The target is an archaeal Toprim domain-containing protein. Its binding site combines a short strand and the loop leading into it, a second loop beside them, and parts of nearby helices.

Target sequence: MAKRLKFRSRLFEDLSNIVDKLSAESLNGVPIIVEGKRDEEGLRRAGVKGEIIQVKSIRGLRRLFEKRDVKRVILLPDLDSEGERLTKILIQSLEGVVGEIDLSYRKRLMEFKRYGLIEMESLDKLLNRLRPVRR

Starting antibody Fv: VH: QVQLVQSGAEVKKPGASVKVSCKASGYTFTSYWMHWVRQAPGQGLEWMGYIKPAVGKANYHQNFKDRVTMTRDTSISTAYMELSRLRSDDTAVYYCARYLLVRDSDNISYPWGQGTTVTVSS VL: DIVMSQSPSSLSASVGDRVTITCKSSQSLSLGKNGVSYLAWYQQKPGKSPKLLIYWASSRASGVPDRFSGSGSGTDFTLTISSLQPEDFATYYCQQTLKDYTFGQGTKLEIK

The predicted pose of the binder on its target:
């Protein structure tokens, strides 16, 4: 009982910290790339406040980042096999155009797949489910 | 293994130009930005700019914008930095450095070239 | 430009000492209390290219001994060497990586 509550509280702290860092990076001008509108909305509900960009066209995204001279991006496709394929495509397309491509947040979030996190649109629901009960 | 090998030392007169080369191996040259940094004798490091080898576009520090040109030849995986209208205070070691493209771990290193000494004297 | 100021300009210490070097930026390299700080630390030995020690103010680069640590946020940053070794004789530079990649002036560390 106590071990389960302590473990769950630690999971909530870890996930909250990832969300806080994502929000801080995007507010500092690092775009976060997600698959679609629902993913962006999920991140917004979880507390991410800075720039989030949906992948509408691979070539369009490449042109945008070249025009803006983007130094660094964070990739957050969904944590399934389709998201993994999209991640590889994005790396290939953005190579040479952006200075850094950050996969570390996606990698950290992969540890939450066993708790039901597959799509970025569900991030806020997992965060709320792990939230400690007030008393 | 990533290597950045730079051209040899140069001695120039004031008013001349110098072009330093940086040949990359051990990775896909066009996937990474290449930065240039110089260091005058007994002085600190000074960032000059970077080039995006895939597209050949460069971004220069304001102090060098009117005298520096950064180019590359993708067929031989080589970046170039050319500094014109040389003055004696351009005497320095010039370095190329590759920054990280993809971050998927906590372990990061940035390879640097060995440096190219440029001496500007009468 | 973001101006980076290091102190001290030089220092001498003995093997085993704890050493601190500070770096101050003319504007914040962070957003918010949980934000990433875009600051790197480099070690340079005489006649050699610089070597990355720390990125994002506190993350150690690959192969860097754990006696090197970075701390700070906003405009004030510190590199600490917890137990100085003979091979740590070098000059140390901070660099902001937020905007125009400017370096501090350097701190020369001499071993007694």

Structures and binding changes here are all computed, and none has been checked by experiment. Antibody residues are marked heavy or light and numbered sequentially along each chain; unmarked residues belong to the target. The starting design is the first lead.

## Heavy 33 and 52

What happens when heavy Trp33 goes to Asp and heavy Lys52 to Asn?

The variant is predicted to bind worse. In the current lead, the tryptophan lies against target Lys71 and Val97 through Gly99, while the lysine forms a salt bridge with Asp69. The new residues cannot be placed reliably, but probably sacrifice both packing and charge pairing.

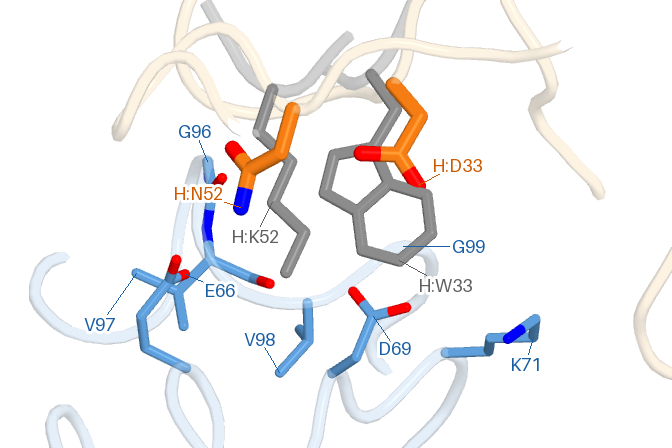
Heavy Trp33 to Asp and Lys52 to Asn are overlaid on the earlier pose near target Asp69 and Lys71, with old side chains gray, new ones orange and target residues blue. In every panel, a dashed line is a polar contact in that particular model; only those that persist from model to model count as bonds in the text.

## Heavy 100 and 105

How do heavy Leu100 to Arg and heavy Ser105 to Gln fare?

They score below the current lead. Both original CDR-H3 residues only graze the target, the leucine at Gly99 and Glu100, the serine at Lys107. With the new pose uncertain, these contacts do not explain the decline.

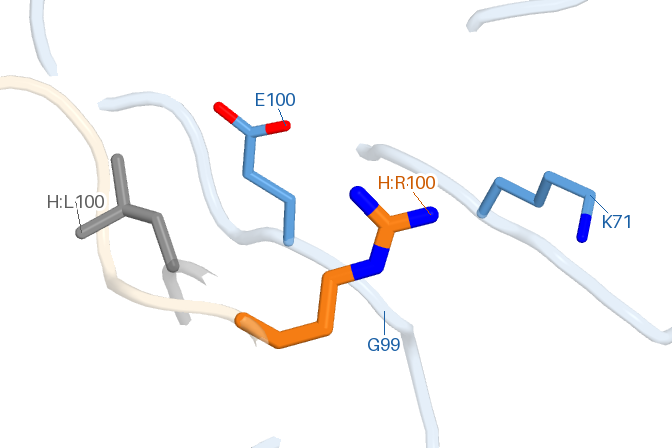
Heavy Leu100 to Arg appears beside target Gly99 and Glu100.

## Heavy 52 and 101

What if heavy Lys52 to Asn accompanies heavy Leu101 to Ser?

The modelled interaction gets weaker, and no dependable pose emerges. Asparagine lacks the charge that pairs with target Asp69, and serine is probably too small to reproduce leucine's packing against Glu95 and Ile101.

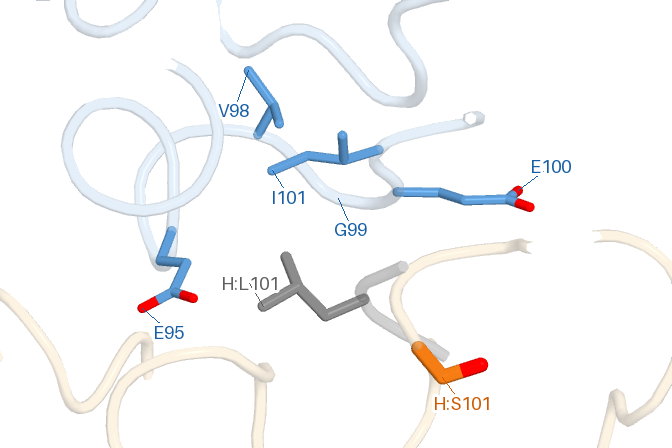
Heavy Leu101 to Ser is shown with target Glu95 and Ile101.

## Heavy 30 and light 38

What comes of heavy Thr30 to Asn with light Tyr38 to Phe?

This variant is inferior by the score. The threonine skims target Glu95 and Gly96, and the tyrosine rests against Asn28. Its hydroxyl may suit that polar neighborhood, but the new geometry is unresolved and either swap could be responsible.

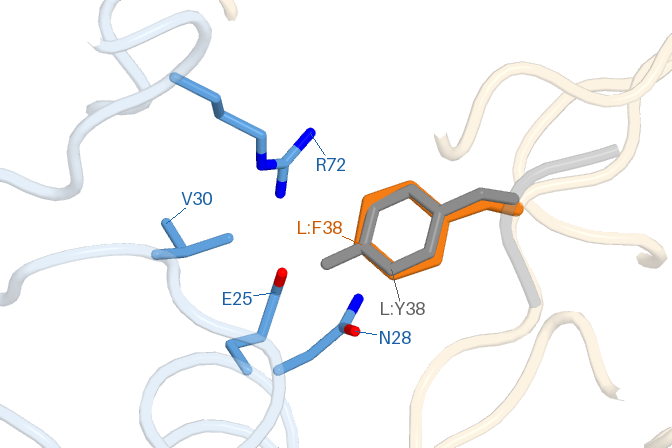
Light Tyr38 to Phe sits near target Glu25 and Asn28.

## Heavy 55 and light 38

How about heavy Val55 to Arg with light Tyr38 to His?

The pair is predicted to diminish binding. A bulky positive residue replaces a valine that brushes target Arg62 and Glu66, and a smaller ring replaces the one against Asn28. Without a trustworthy pose, the cause stays open.

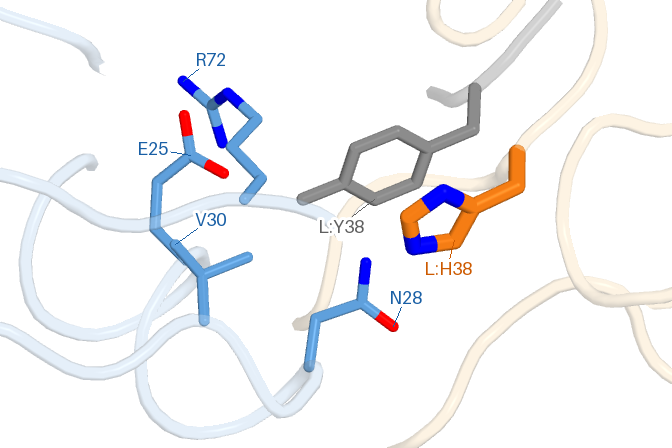
Light Tyr38 to His appears with target Asn28 and Arg72.

## Heavy 33 and 103

What do heavy Trp33 to Arg and heavy Arg103 to Leu do?

The variant scores below the current lead, and its placement is unclear. It gives up the broad ring against target Val97 through Gly99 and the charge that pairs with Glu100, both plausible costs.

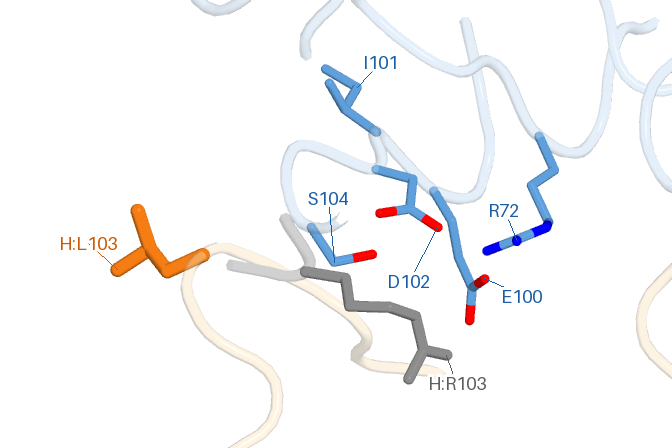
Heavy Arg103 to Leu is overlaid on the earlier pose beside target Glu100 and Asp102.

## Heavy 33 and 101

Where do heavy Trp33 to Ser and heavy Leu101 to Ile leave the design?

It is predicted to bind worse, with no settled pose. Serine cannot cover the target loop as tryptophan does. Isoleucine branches close to the main chain, which might disturb this position's backbone hydrogen bond with target Ile101.

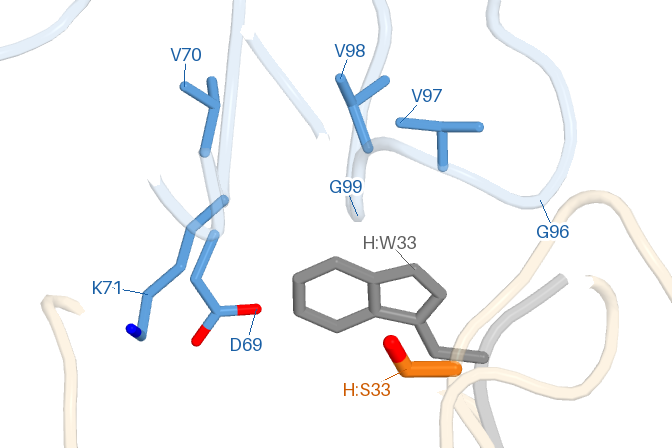
Heavy Trp33 to Ser is overlaid on the earlier pose near target Gly96 through Gly99.

## Heavy 103 and light 38

What follows from heavy Arg103 to Lys and light Tyr38 to Phe?

The modelled interaction gets weaker, although charge and aromatic ring are kept. Arginine's forked tip at target Glu100 or tyrosine's hydroxyl near Asn28 may matter, but the new contacts are too uncertain to tell.

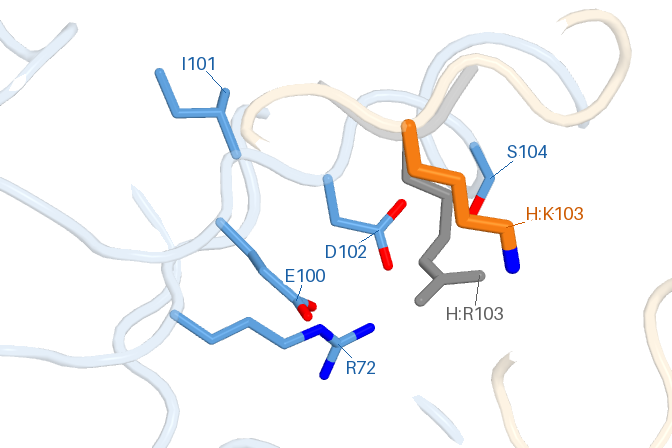
Heavy Arg103 to Lys is drawn with target Glu100 and Asp102.

## Heavy 52 and 104

How does heavy Lys52 to Asn do alongside heavy Asp104 to Lys?

The combination is inferior by the score and cannot be positioned with confidence. It removes the partner of target Asp69 and reverses a charge beside Leu103. Every variant with this asparagine falls behind, though none isolates it.

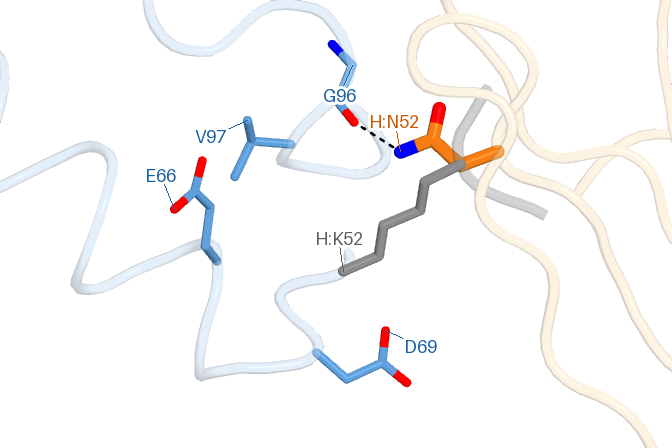
Heavy Lys52 to Asn appears near target Asp69 and Val97.

## Light 31 and 97

What happens with light Leu31 to Tyr and light Thr97 to His?

The variant is predicted to bind far better and becomes the current lead. Where leucine meets only target Asn28, tyrosine covers Glu25, Asn28 and Val30 and hydrogen-bonds to Arg72. The threonine has no consistent contact, whereas histidine hydrogen-bonds to Glu100 and makes a backbone hydrogen bond with Arg72. Heavy Tyr99 also gains a bond to Glu100. Polar rings seem to suit this charged patch, offering both surface and hydrogen bonds.

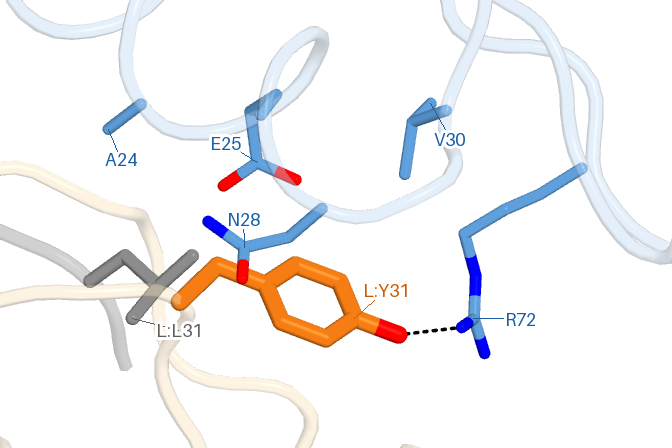
Light Leu31 to Tyr is shown near target Glu25, Asn28 and Arg72, with the old binder overlaid on the new pose.

## Heavy 101 and light 101

What is the effect of heavy Leu101 to Trp with light Tyr101 to His?

The variant scores far below the current lead. The leucine's backbone bonds to target Gly99 and Ile101, and the tyrosine leans on Lys71. No reliable pose results, but tryptophan may crowd the backbone pairing while histidine offers less packing surface.

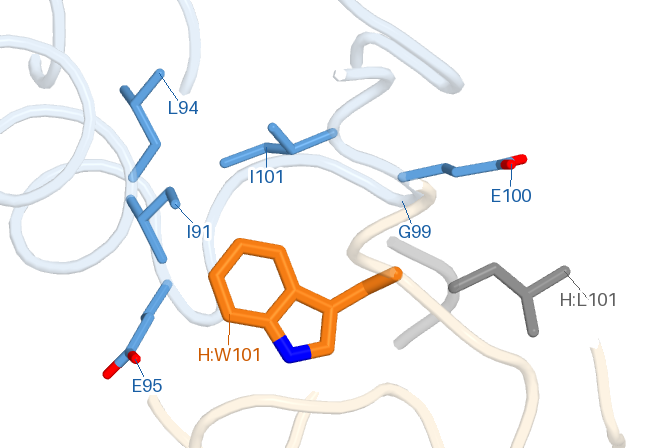
Heavy Leu101 to Trp appears among target Glu95, Gly99 and Ile101.

## Heavy 100 and light 98

How do heavy Leu100 to Glu and light Leu98 to Thr compare?

They are predicted to diminish binding greatly. Glutamate loses leucine's packing against target Glu95 and Gly99, perhaps because nearby acids repel it. Threonine only brushes Lys71, losing backbone hydrogen bonds with Lys71 and Arg72. Heavy Tyr99 also lets go of Gly99 and Glu100.

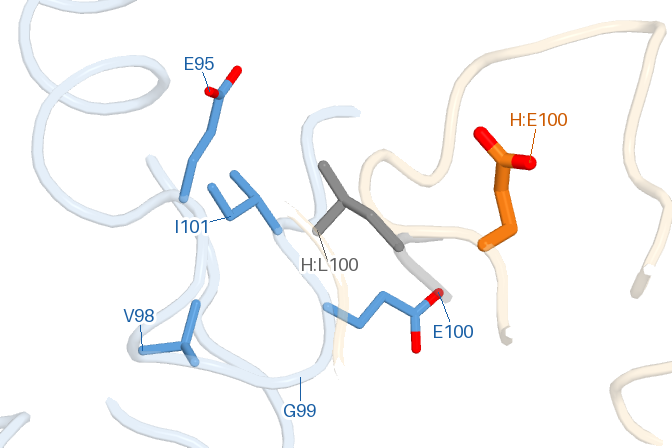
Heavy Leu100 to Glu is drawn with target Glu95 and Glu100.

## Heavy 102 and 104

What about heavy Val102 to Ile and heavy Asp104 to Gly?

The modelled interaction gets stronger, and both swaps are kept. Isoleucine meets target Ile101 and Leu103, as valine does, with a larger nonpolar side chain. Glycine gives up aspartate's packing against Ser104 and Lys107, but its flexibility may help heavy Arg103 form its added hydrogen bonds to target Ser104.

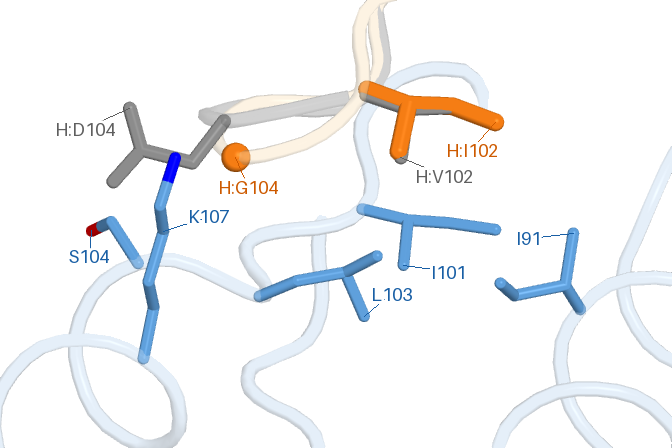
Heavy Val102 to Ile and Asp104 to Gly appear beside target Ile101, Leu103 and Ser104.

## Heavy 52 and 100

What do heavy Lys52 to Arg and heavy Leu100 to Tyr bring?

The variant is predicted to bind worse. Arginine trades the salt bridge with target Asp69 for bonds to the backbone of Phe65 and Glu66, and heavy Lys57 loses Asp69 too. Tyrosine adds contacts with Ile91 and Ile101, but the lost charge pairing may outweigh them.

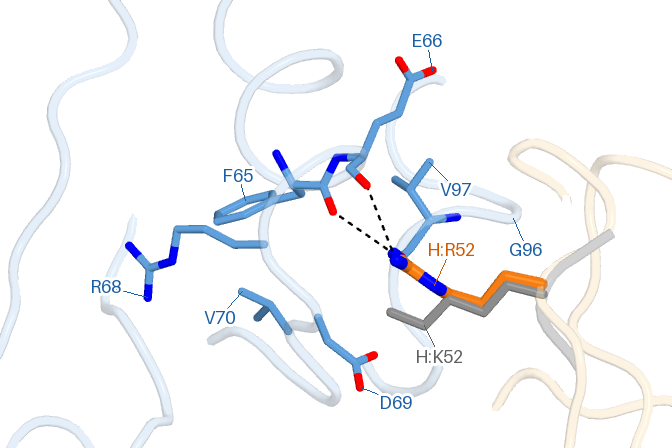
Heavy Lys52 to Arg is shown with target Phe65, Glu66 and Asp69.

## Light 31 and 97 revisited

What if light Tyr31 goes back to Leu and light His97 to Thr?

The result is far inferior by the score. Leucine keeps target Glu25 and Asn28 but misses Ala24. Threonine keeps the backbone bond with Arg72 but loses the hydrogen bond to Glu100. This supports the two rings as a pair, without separating their contributions.

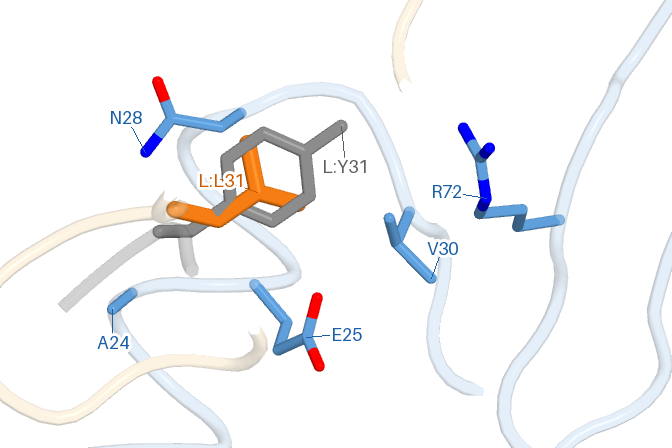
Light Tyr31 to Leu appears near target Ala24, Glu25 and Asn28.

## Heavy 110 and light 36

How do heavy Tyr110 to Ile and light Val36 to Pro fare?

They are predicted to boost binding and are carried forward. Proline settles against target Glu25, which valine only grazes, and may stiffen CDR-L1. Neither residue at heavy 110 touches the target consistently, so any contribution there is probably indirect.

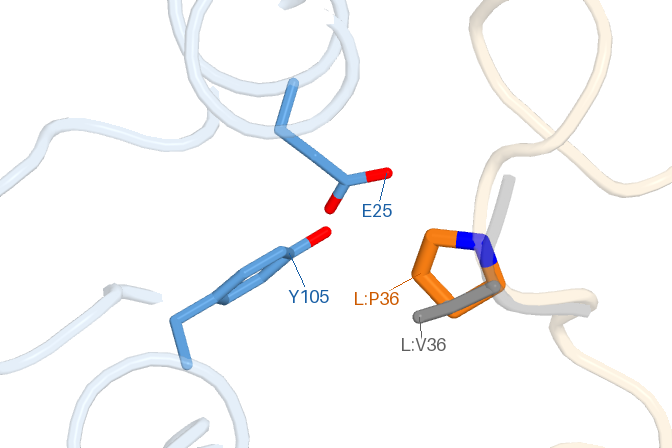
Light Val36 to Pro is drawn with target Glu25 and Tyr105.

## The overall lead

This last variant ranks highest and is predicted to bind far better than the start. It carries light Tyr31, Pro36 and His97 with heavy Ile102, Gly104 and Ile110.

Final sequence: VH: QVQLVQSGAEVKKPGASVKVSCKASGYTFTSYWMHWVRQAPGQGLEWMGYIKPAVGKANYHQNFKDRVTMTRDTSISTAYMELSRLRSDDTAVYYCARYLLIRGSDNISIPWGQGTTVTVSS VL: DIVMSQSPSSLSASVGDRVTITCKSSQSLSYGKNGPSYLAWYQQKPGKSPKLLIYWASSRASGVPDRFSGSGSGTDFTLTISSLQPEDFATYYCQQHLKDYTFGQGTKLEIK

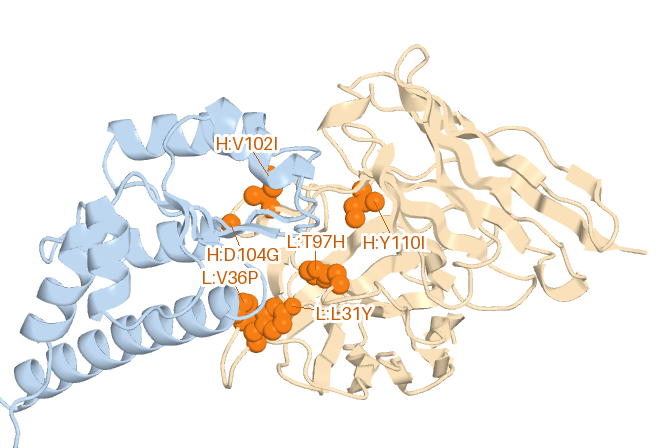
The whole complex shows the target in pale blue and the antibody in pale orange, with side chains changed from the start as orange spheres.

## What the target wants

The predictions favor backbone pairing from heavy Leu101 and Arg103 along target Gly99 through Ser104, with that arginine's charge meeting Asp102. Nonpolar heavy Ile102 and flexible heavy Gly104 are favored together. Nearby, heavy Trp33 supplies a broad ring for the target loop, and heavy Lys52 a positive partner for Asp69.

On the light chain, the best-supported preference is the pair of polar rings, light Tyr31 against target Ala24, Glu25, Asn28 and Val30 and light His97 at Glu100. Compact light Pro36 and aromatic light Tyr38 meet Glu25, while light Tyr101 covers Lys71.

Since all swaps come in pairs, single-position rules remain inferences. The predictions argue against replacing heavy Trp33, Leu101 or Arg103, breaking the charge pairing with target Asp69, removing the hydroxyl of light Tyr38, or placing a charge at heavy 100.